Side-chain swaps in a minibinder against a polymer-forming cytoskeletal protein

The target is the polymer-forming cytoskeletal protein of Kaustia mangrovi, possibly a single domain of it.

Target sequence: MTETLSAPRRFEESTRLLGTVSGNASIAPEVHFELDGTVTGDLTVERGAHAVIRGMVTGKLINLGGEVTVAGRVGSVIDTDPAHRTTLEPSAHVNGTAA

Starting binder sequence: SNLFKIKRLKLKGLSIEEIFEFLFKIFPSKRIRKMLKSYKEVIREEAEEKGFNKFELLIEFDEEEKIFLVEIKLRNDKGKKLIFAFFLPYDEDN

Predicted complex (target, then binder):
């Protein structure tokens, strides 16, 4: 794979994102990330990160061991650490498939 | 406008009103101005609620993604910080 200009954007400071990130994004450890807008690719939450998804993640929400809450819409949810499962609020919509 | 000459711009010491007046001038598109009005209200409400009184604007053109990153960093007298971020398209309407 050649290097790509669309490399994932990694948020390394606590941020409330109001608009759209095109492509993939990730949230660094100890960062508190709030998504009011959209990530059009995958969003990866690294271990020790904290994320609140009120807007949309078009692709996969990949939780590597952070504290993640979804109130908006995500394509699917992948939890890799059973001790830190993603919390889905009643308003959440997961476009995922049946098992 | 001189929008396409901006690679990186940082402005300090402005009020939220002054920041958004600047943004409205450099992003004249009606569509973008509508987005900016909505963002302004969100940021203003949080600033009032949490007592943020110091503001910093960063605009950066991301050549790889062909977009403008806009960050507004809020600070209060206790040193607490919050960054609001949004992206604006690079297109001929700007």
């Amino acid at each position: 794979m050649t290097e790509t200009l669309s490399a994932p954007r990694r948020f390394e400071e606590s941020t409330r994102l109001l608009g759209t990130v095109s492509g993939n994004a990730s949230i660094a450890p100890e960062v508190h990330f709030e998504l009011d807008g959209t990530v059009t690719g995958d969003l990866t939450v690294e271990r020790g990160a904290h994320a609140v998804i009120r807007g949309m993640v078009t692709g996969k929400l990949i939780n590597l061991g952070g504290e993640v809450t979804v109130a908006g819409r995500v394509g699917s949810v992948i939890d890799t650490d059973p001790a830190h499962r993603t919390t889905l609020e009643p308003s959440a919509h997961v476009n995922g498939t049946a098992a | 406008s001189n929008l396409f000459k901006i690679k990186r711009l940082k402005l300090k010491g402005l009020s939220i009103e002054e920041i958004f007046e600047f943004l409205f001038k450099i992003f004249p598109s009606k569509r973008i101005r509508k987005m900016l009005k909505s963002y302004k209200e969100v940021i203003r409400e949080e600033a009032e609620e949490k007592g943020f009184n110091k503001f910093e604007l960063l605009i950066e053109f991301d050549e790889e993604e062909k977009i403008f990153l806009v960050e507004i960093k809020l600070r209060n007298d206790k040193g607490k910080k919050l960054i609001f971020a949004f992206f604006l398209p690079y297109d001929e309407d700007n």

All structures and effects described here are a structural model's predictions, plausible but untested by experiment.

What happens when the starting binder takes p.Glu46Leu and p.Phe84Lys together? Predicted binding is far weaker. Originally, Glu46 on the binder's second helix forms a salt bridge with target Arg16, while Phe84 on its fourth strand rests against target Arg16 and Leu18. Afterwards the model cannot place the binder reliably. Removing a negative charge and adding a positive one beside an arginine could both hurt, but this round cannot separate them.

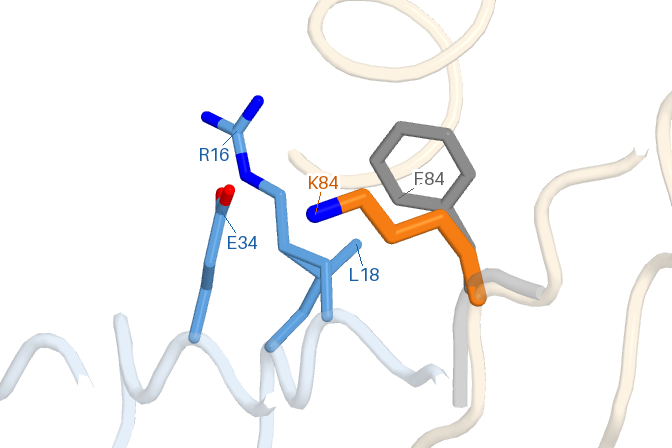
The p.Phe84Lys variant laid onto the earlier pose, with the old side chain gray, the new one orange, and target Arg16, Leu18 and Glu34 blue. Each close-up shows one of several predicted models, with close polar atoms joined by dashes; only those that persist from model to model count as bonds in the text.

How does p.Ala85Trp fare on the fourth strand? The design ranks lower. Binder Ala85 makes backbone hydrogen bonds with target Arg16 and Leu18, as paired strands do, and with tryptophan no dependable binding arrangement emerges. The large ring system probably crowds this pairing.

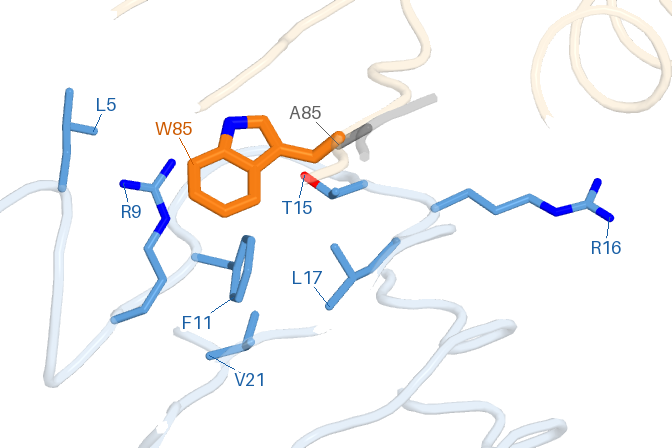
The p.Ala85Trp swap among target residues including Thr15, Arg16 and Leu17.

What does p.Tyr39Trp do on the second helix? Predicted binding stays about the same. Binder Tyr39 lies against target Leu18, and tryptophan keeps that contact while also reaching Gly19. The extra reach brings no clear benefit, so the starting design remains the current lead.

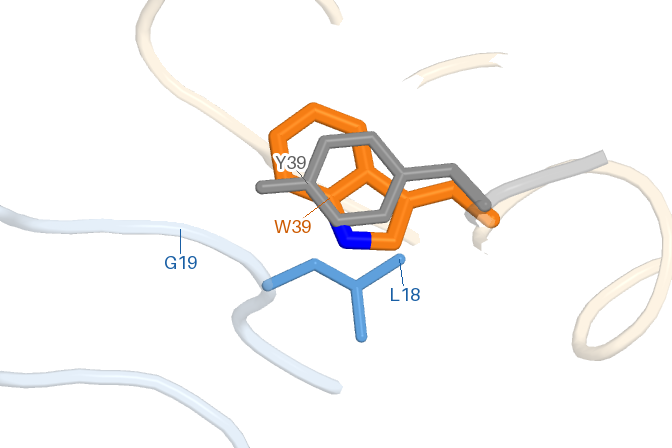
The p.Tyr39Trp swap beside target Leu18 and Gly19.

And p.Ile43Tyr, one helical turn along? By the model, this design is far less likely to bind. Binder Ile43 touches target Leu18, whereas the tyrosine variant has no trustworthy placement. A longer ring with a polar tip may not fit the space that isoleucine fills.

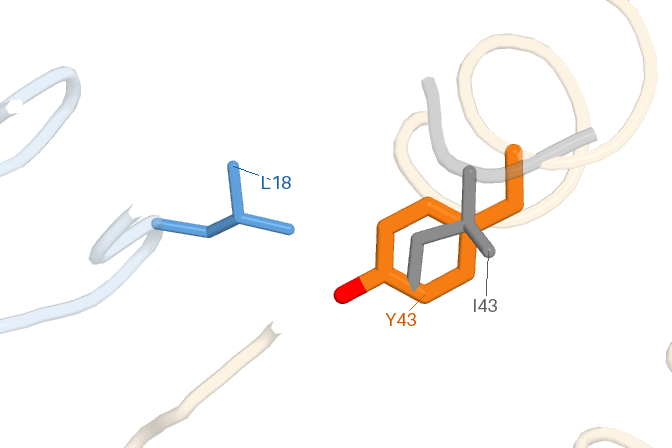
The p.Ile43Tyr variant laid onto the earlier pose, with target Leu18.

What follows from p.Tyr39Met? The modelled interface deteriorates sharply. The binder's tyrosine contacts target Leu18, but with methionine the whole docking becomes uncertain. Since tryptophan is tolerated, this position seems to need a broad aromatic face, which a flexible hydrophobic chain cannot supply.

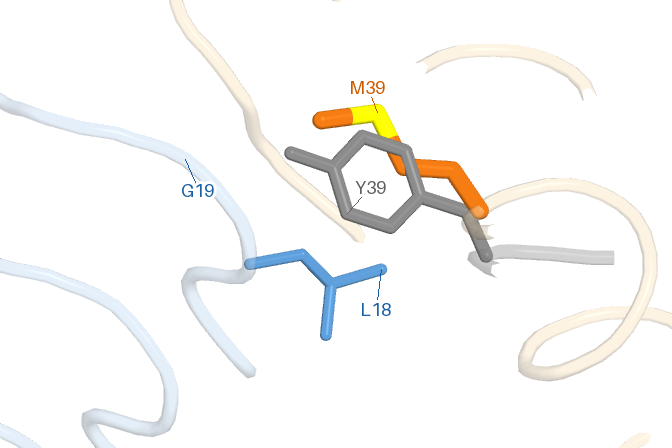
The p.Tyr39Met swap near target Leu18 and Gly19.

Does p.Ile83Val make a difference? The ranking hardly moves, and the swap is not kept. Both side chains sit against target Glu13 and Thr15, with a backbone hydrogen bond to Arg16. The variant adds a backbone bond to target Ser14, and binder Asp62 meets target Leu5. Both residues branch at the beta carbon and suit strands, which may make them interchangeable here.

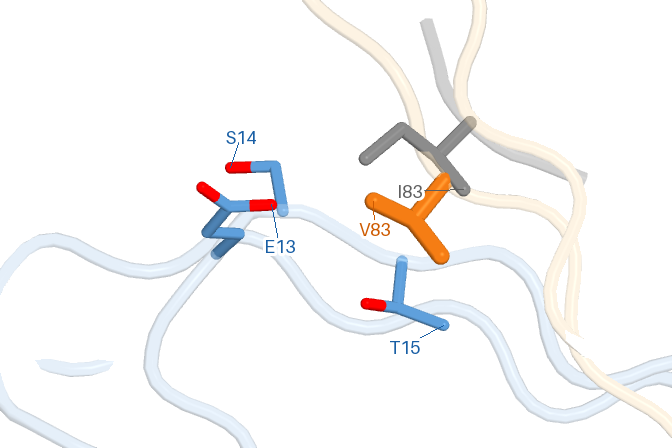
The p.Ile83Val swap with target Glu13, Ser14 and Thr15.

What comes of pairing p.Leu3Lys with p.Phe87Asn? Predicted binding is far stronger, and this design becomes the current lead, carrying both swaps forward. Binder position 3, in a loop, has no lasting target contact either way. On the fourth strand, Phe87 leans on target Arg9, Thr20 and Val21, whereas Asn87 touches Thr20 and hydrogen-bonds to its backbone. Binder Ala85 also gains a backbone bond to target Gly19. The small amide may let the strand pairing extend, though this round alone cannot assign the credit.

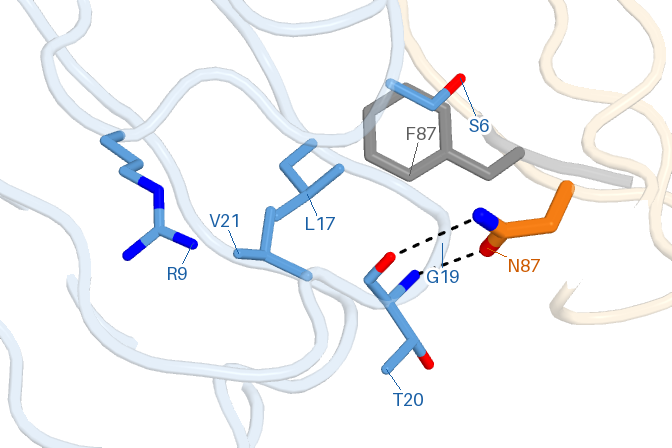
The p.Phe87Asn swap among target residues including Arg9, Gly19, Thr20 and Val21.

What if p.Asn87Phe is made while Lys3 stays? The design ranks far below the current lead. The hydrogen bond to target Thr20 gives way to packing against Leu17 and Val21, and the binder shifts. Its Tyr39 now reaches target Gly19, but its Ala85 loses the bond to Gly19 and its Leu82 leaves target Thr15. This isolates Asn87 as important to the earlier gain, and the asparagine stays.

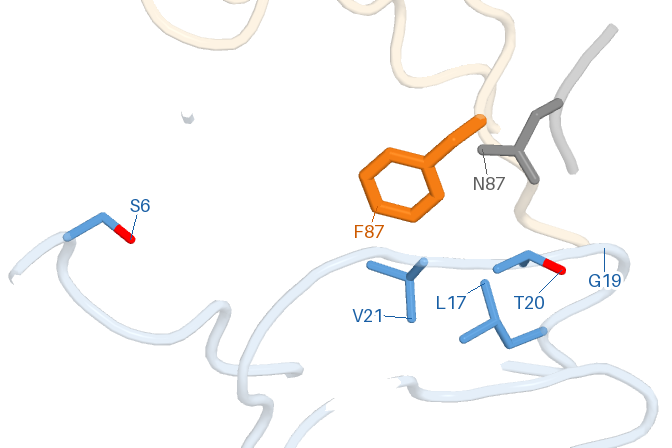
The p.Asn87Phe swap near target Leu17, Gly19, Thr20 and Val21.

How do p.Glu71Leu and p.Lys81Ser act together? Predicted binding is essentially unchanged, and neither is kept. Binder Lys81 has a salt bridge with target Glu13, while serine only grazes Ser14. Position 71, on the binder's third strand, makes no stable contact in either design. The binder shifts, and that salt bridge appears dispensable in this pairing.

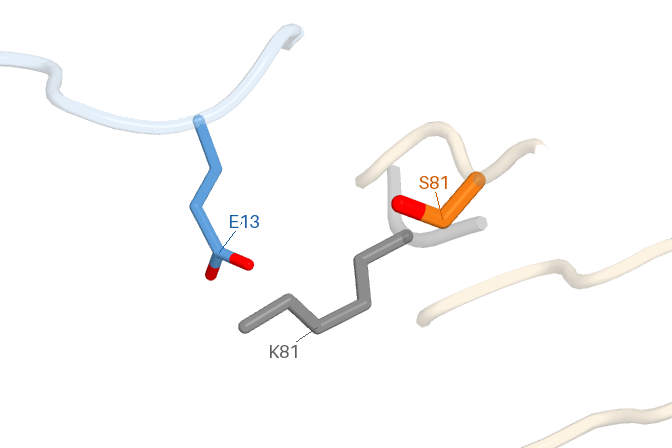
The p.Lys81Ser swap beside target Glu13.

What is the effect of p.Phe84Met? It is predicted to strengthen binding, and it joins the current lead. Binder Met84 lies against target Arg16 and Leu18, just as phenylalanine does, so the contacts do not explain the gain. Perhaps a flexible chain fits more closely between the leucine and the arginine's hydrocarbon stem.

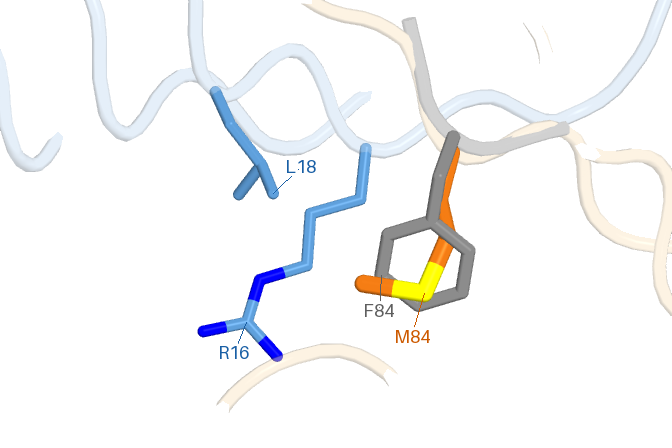
The p.Phe84Met swap with target Arg16 and Leu18.

Do the loop swaps p.Phe52Tyr and p.Glu63Asp matter? The design ranks about level with the current lead, which stays as it is. Neither binder position engages the target consistently before or after, and both swaps preserve much of the original chemistry.

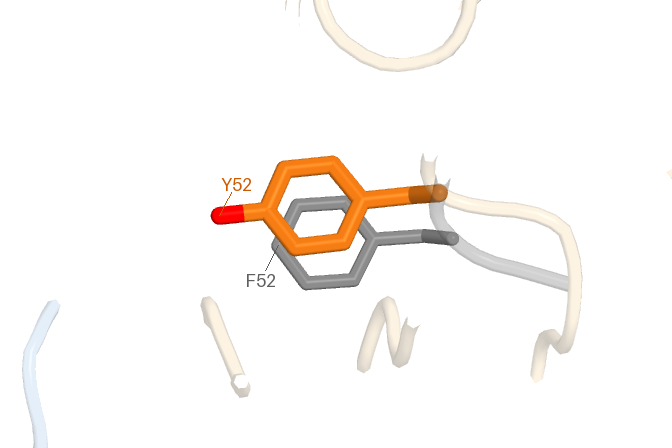
The p.Phe52Tyr swap, with no target residue close enough to draw.

How does the third strand take p.Leu69Glu? By the model, binding is about as likely as before. Binder Leu69 touches target Leu5, and glutamate gives up that contact without finding another. This hydrophobic contact seems to contribute little, although the current lead retains leucine.

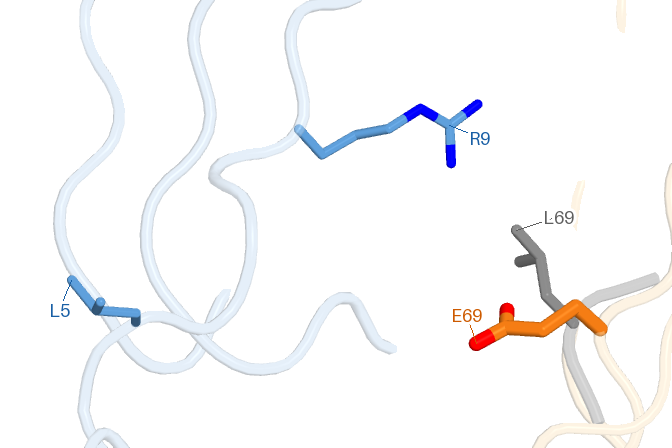
The p.Leu69Glu swap near target Leu5 and Arg9.

What about p.Glu71Arg combined with p.Asn87Phe? The pair is predicted to weaken binding greatly. In the current lead, binder Glu71 forms a salt bridge with target Arg9, and arginine there finds no steady partner. Binder Phe87 trades the Thr20 hydrogen bond for packing against target Arg9, Leu17 and Val21. Again, binder Leu82 parts from target Thr15, and Ala85 loses its bond to target Gly19. Phenylalanine alone was costly earlier, so the share due to Arg71 is unknown.

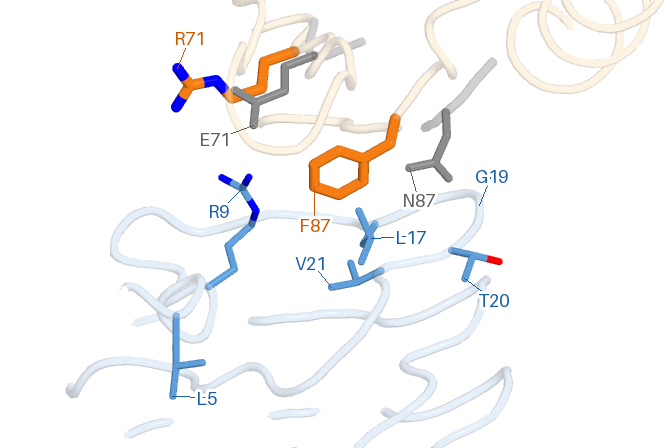
The p.Asn87Phe and p.Glu71Arg swaps among target residues including Arg9, Leu17, Thr20 and Val21.

Where does p.Ala85Ile leave the design? It ranks about the same, and alanine is retained. Isoleucine preserves the backbone bonds to target Arg16, Leu18 and Gly19 and adds packing against Thr15 and Leu17. Meanwhile, binder Ile43 and Phe86 lose touch with target Leu18, so gains and losses may cancel. The position evidently has some spare room, though perhaps too little for tryptophan.

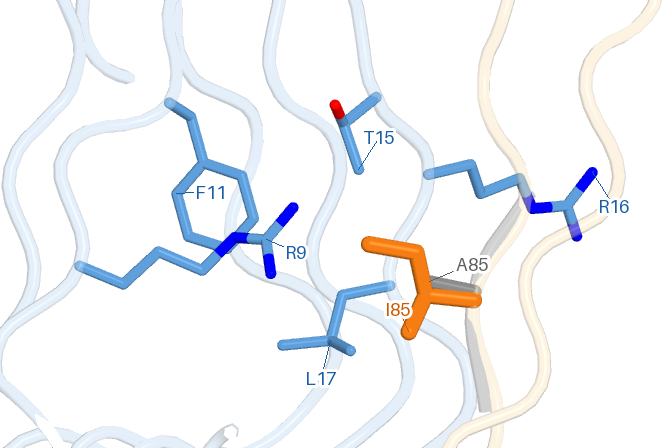
The p.Ala85Ile swap beside target Thr15, Arg16 and Leu17.

What results from p.Glu60Arg with p.Phe86Tyr? The modelled interface deteriorates greatly. Glu60, on the binder's second strand, has no regular target contact, but arginine there brings a positive charge close to target Arg9. Binder Tyr86 keeps phenylalanine's contact with target Leu18, while Ile43 and Met84 lose theirs. Charge repulsion, the added hydroxyl or both could be responsible.

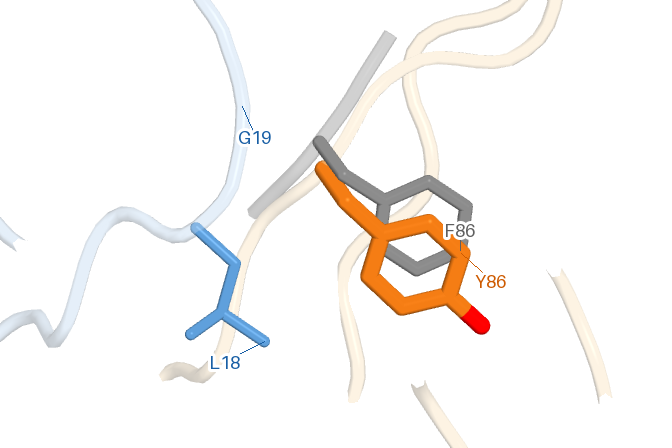
The p.Phe86Tyr swap with target Leu18 and Gly19.

And when p.Phe86Tyr comes with p.Glu65Lys? Predicted binding is far weaker. In a binder loop, Glu65 only brushes target Ser22, whereas lysine rests against Ser6. Binder Tyr86 still meets target Leu18, but Ile43 again loses that contact. The shared tyrosine may disturb the hydrophobic cluster, though neither round tests it alone.

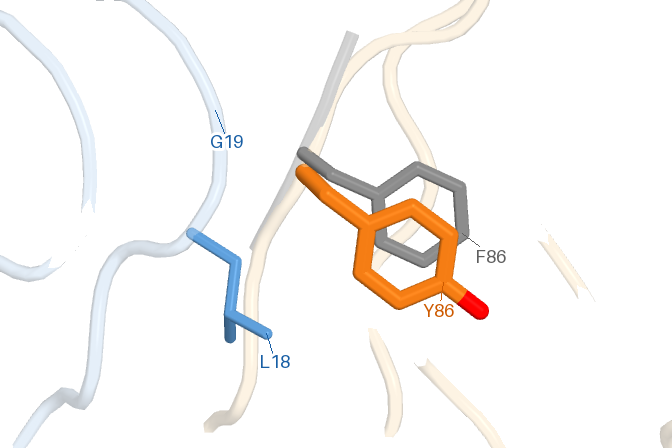
The p.Phe86Tyr swap in this variant, beside target Leu18 and Gly19.

The best design overall carries p.Leu3Lys, p.Phe84Met and p.Phe87Asn. It ranks far higher than the start, and the model is confident in its interface.

Final binder sequence: SNKFKIKRLKLKGLSIEEIFEFLFKIFPSKRIRKMLKSYKEVIREEAEEKGFNKFELLIEFDEEEKIFLVEIKLRNDKGKKLIMAFNLPYDEDN

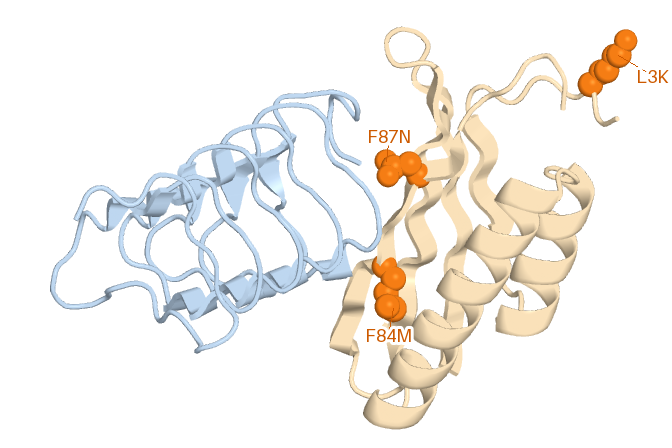
The whole final complex, with the target pale blue, the binder pale orange and side chains that differ from the start as orange spheres.

So what does this target want from a binder? The predictions favor a strand whose backbone, at binder positions 83 and 85, pairs with target Ser14, Arg16, Leu18 and Gly19. Isoleucine or valine suits position 83, and alanine or isoleucine suits 85. The largest gain comes with asparagine at 87, which bonds to the backbone of target Thr20.

They also favor a hydrophobic cluster around target Leu18: an aromatic residue at binder position 39, isoleucine at 43, methionine over phenylalanine at 84, and probably phenylalanine at 86. Binder Glu46 and Glu71 complement target Arg16 and Arg9, although neither is tested alone.

The swaps to avoid, by the model, put methionine at 39, tyrosine at 43, tryptophan at 85 or phenylalanine at 87. Tyrosine at 86 and new positive charges near the target's Arg9 and Arg16 are also suspect, on the less certain evidence of paired swaps.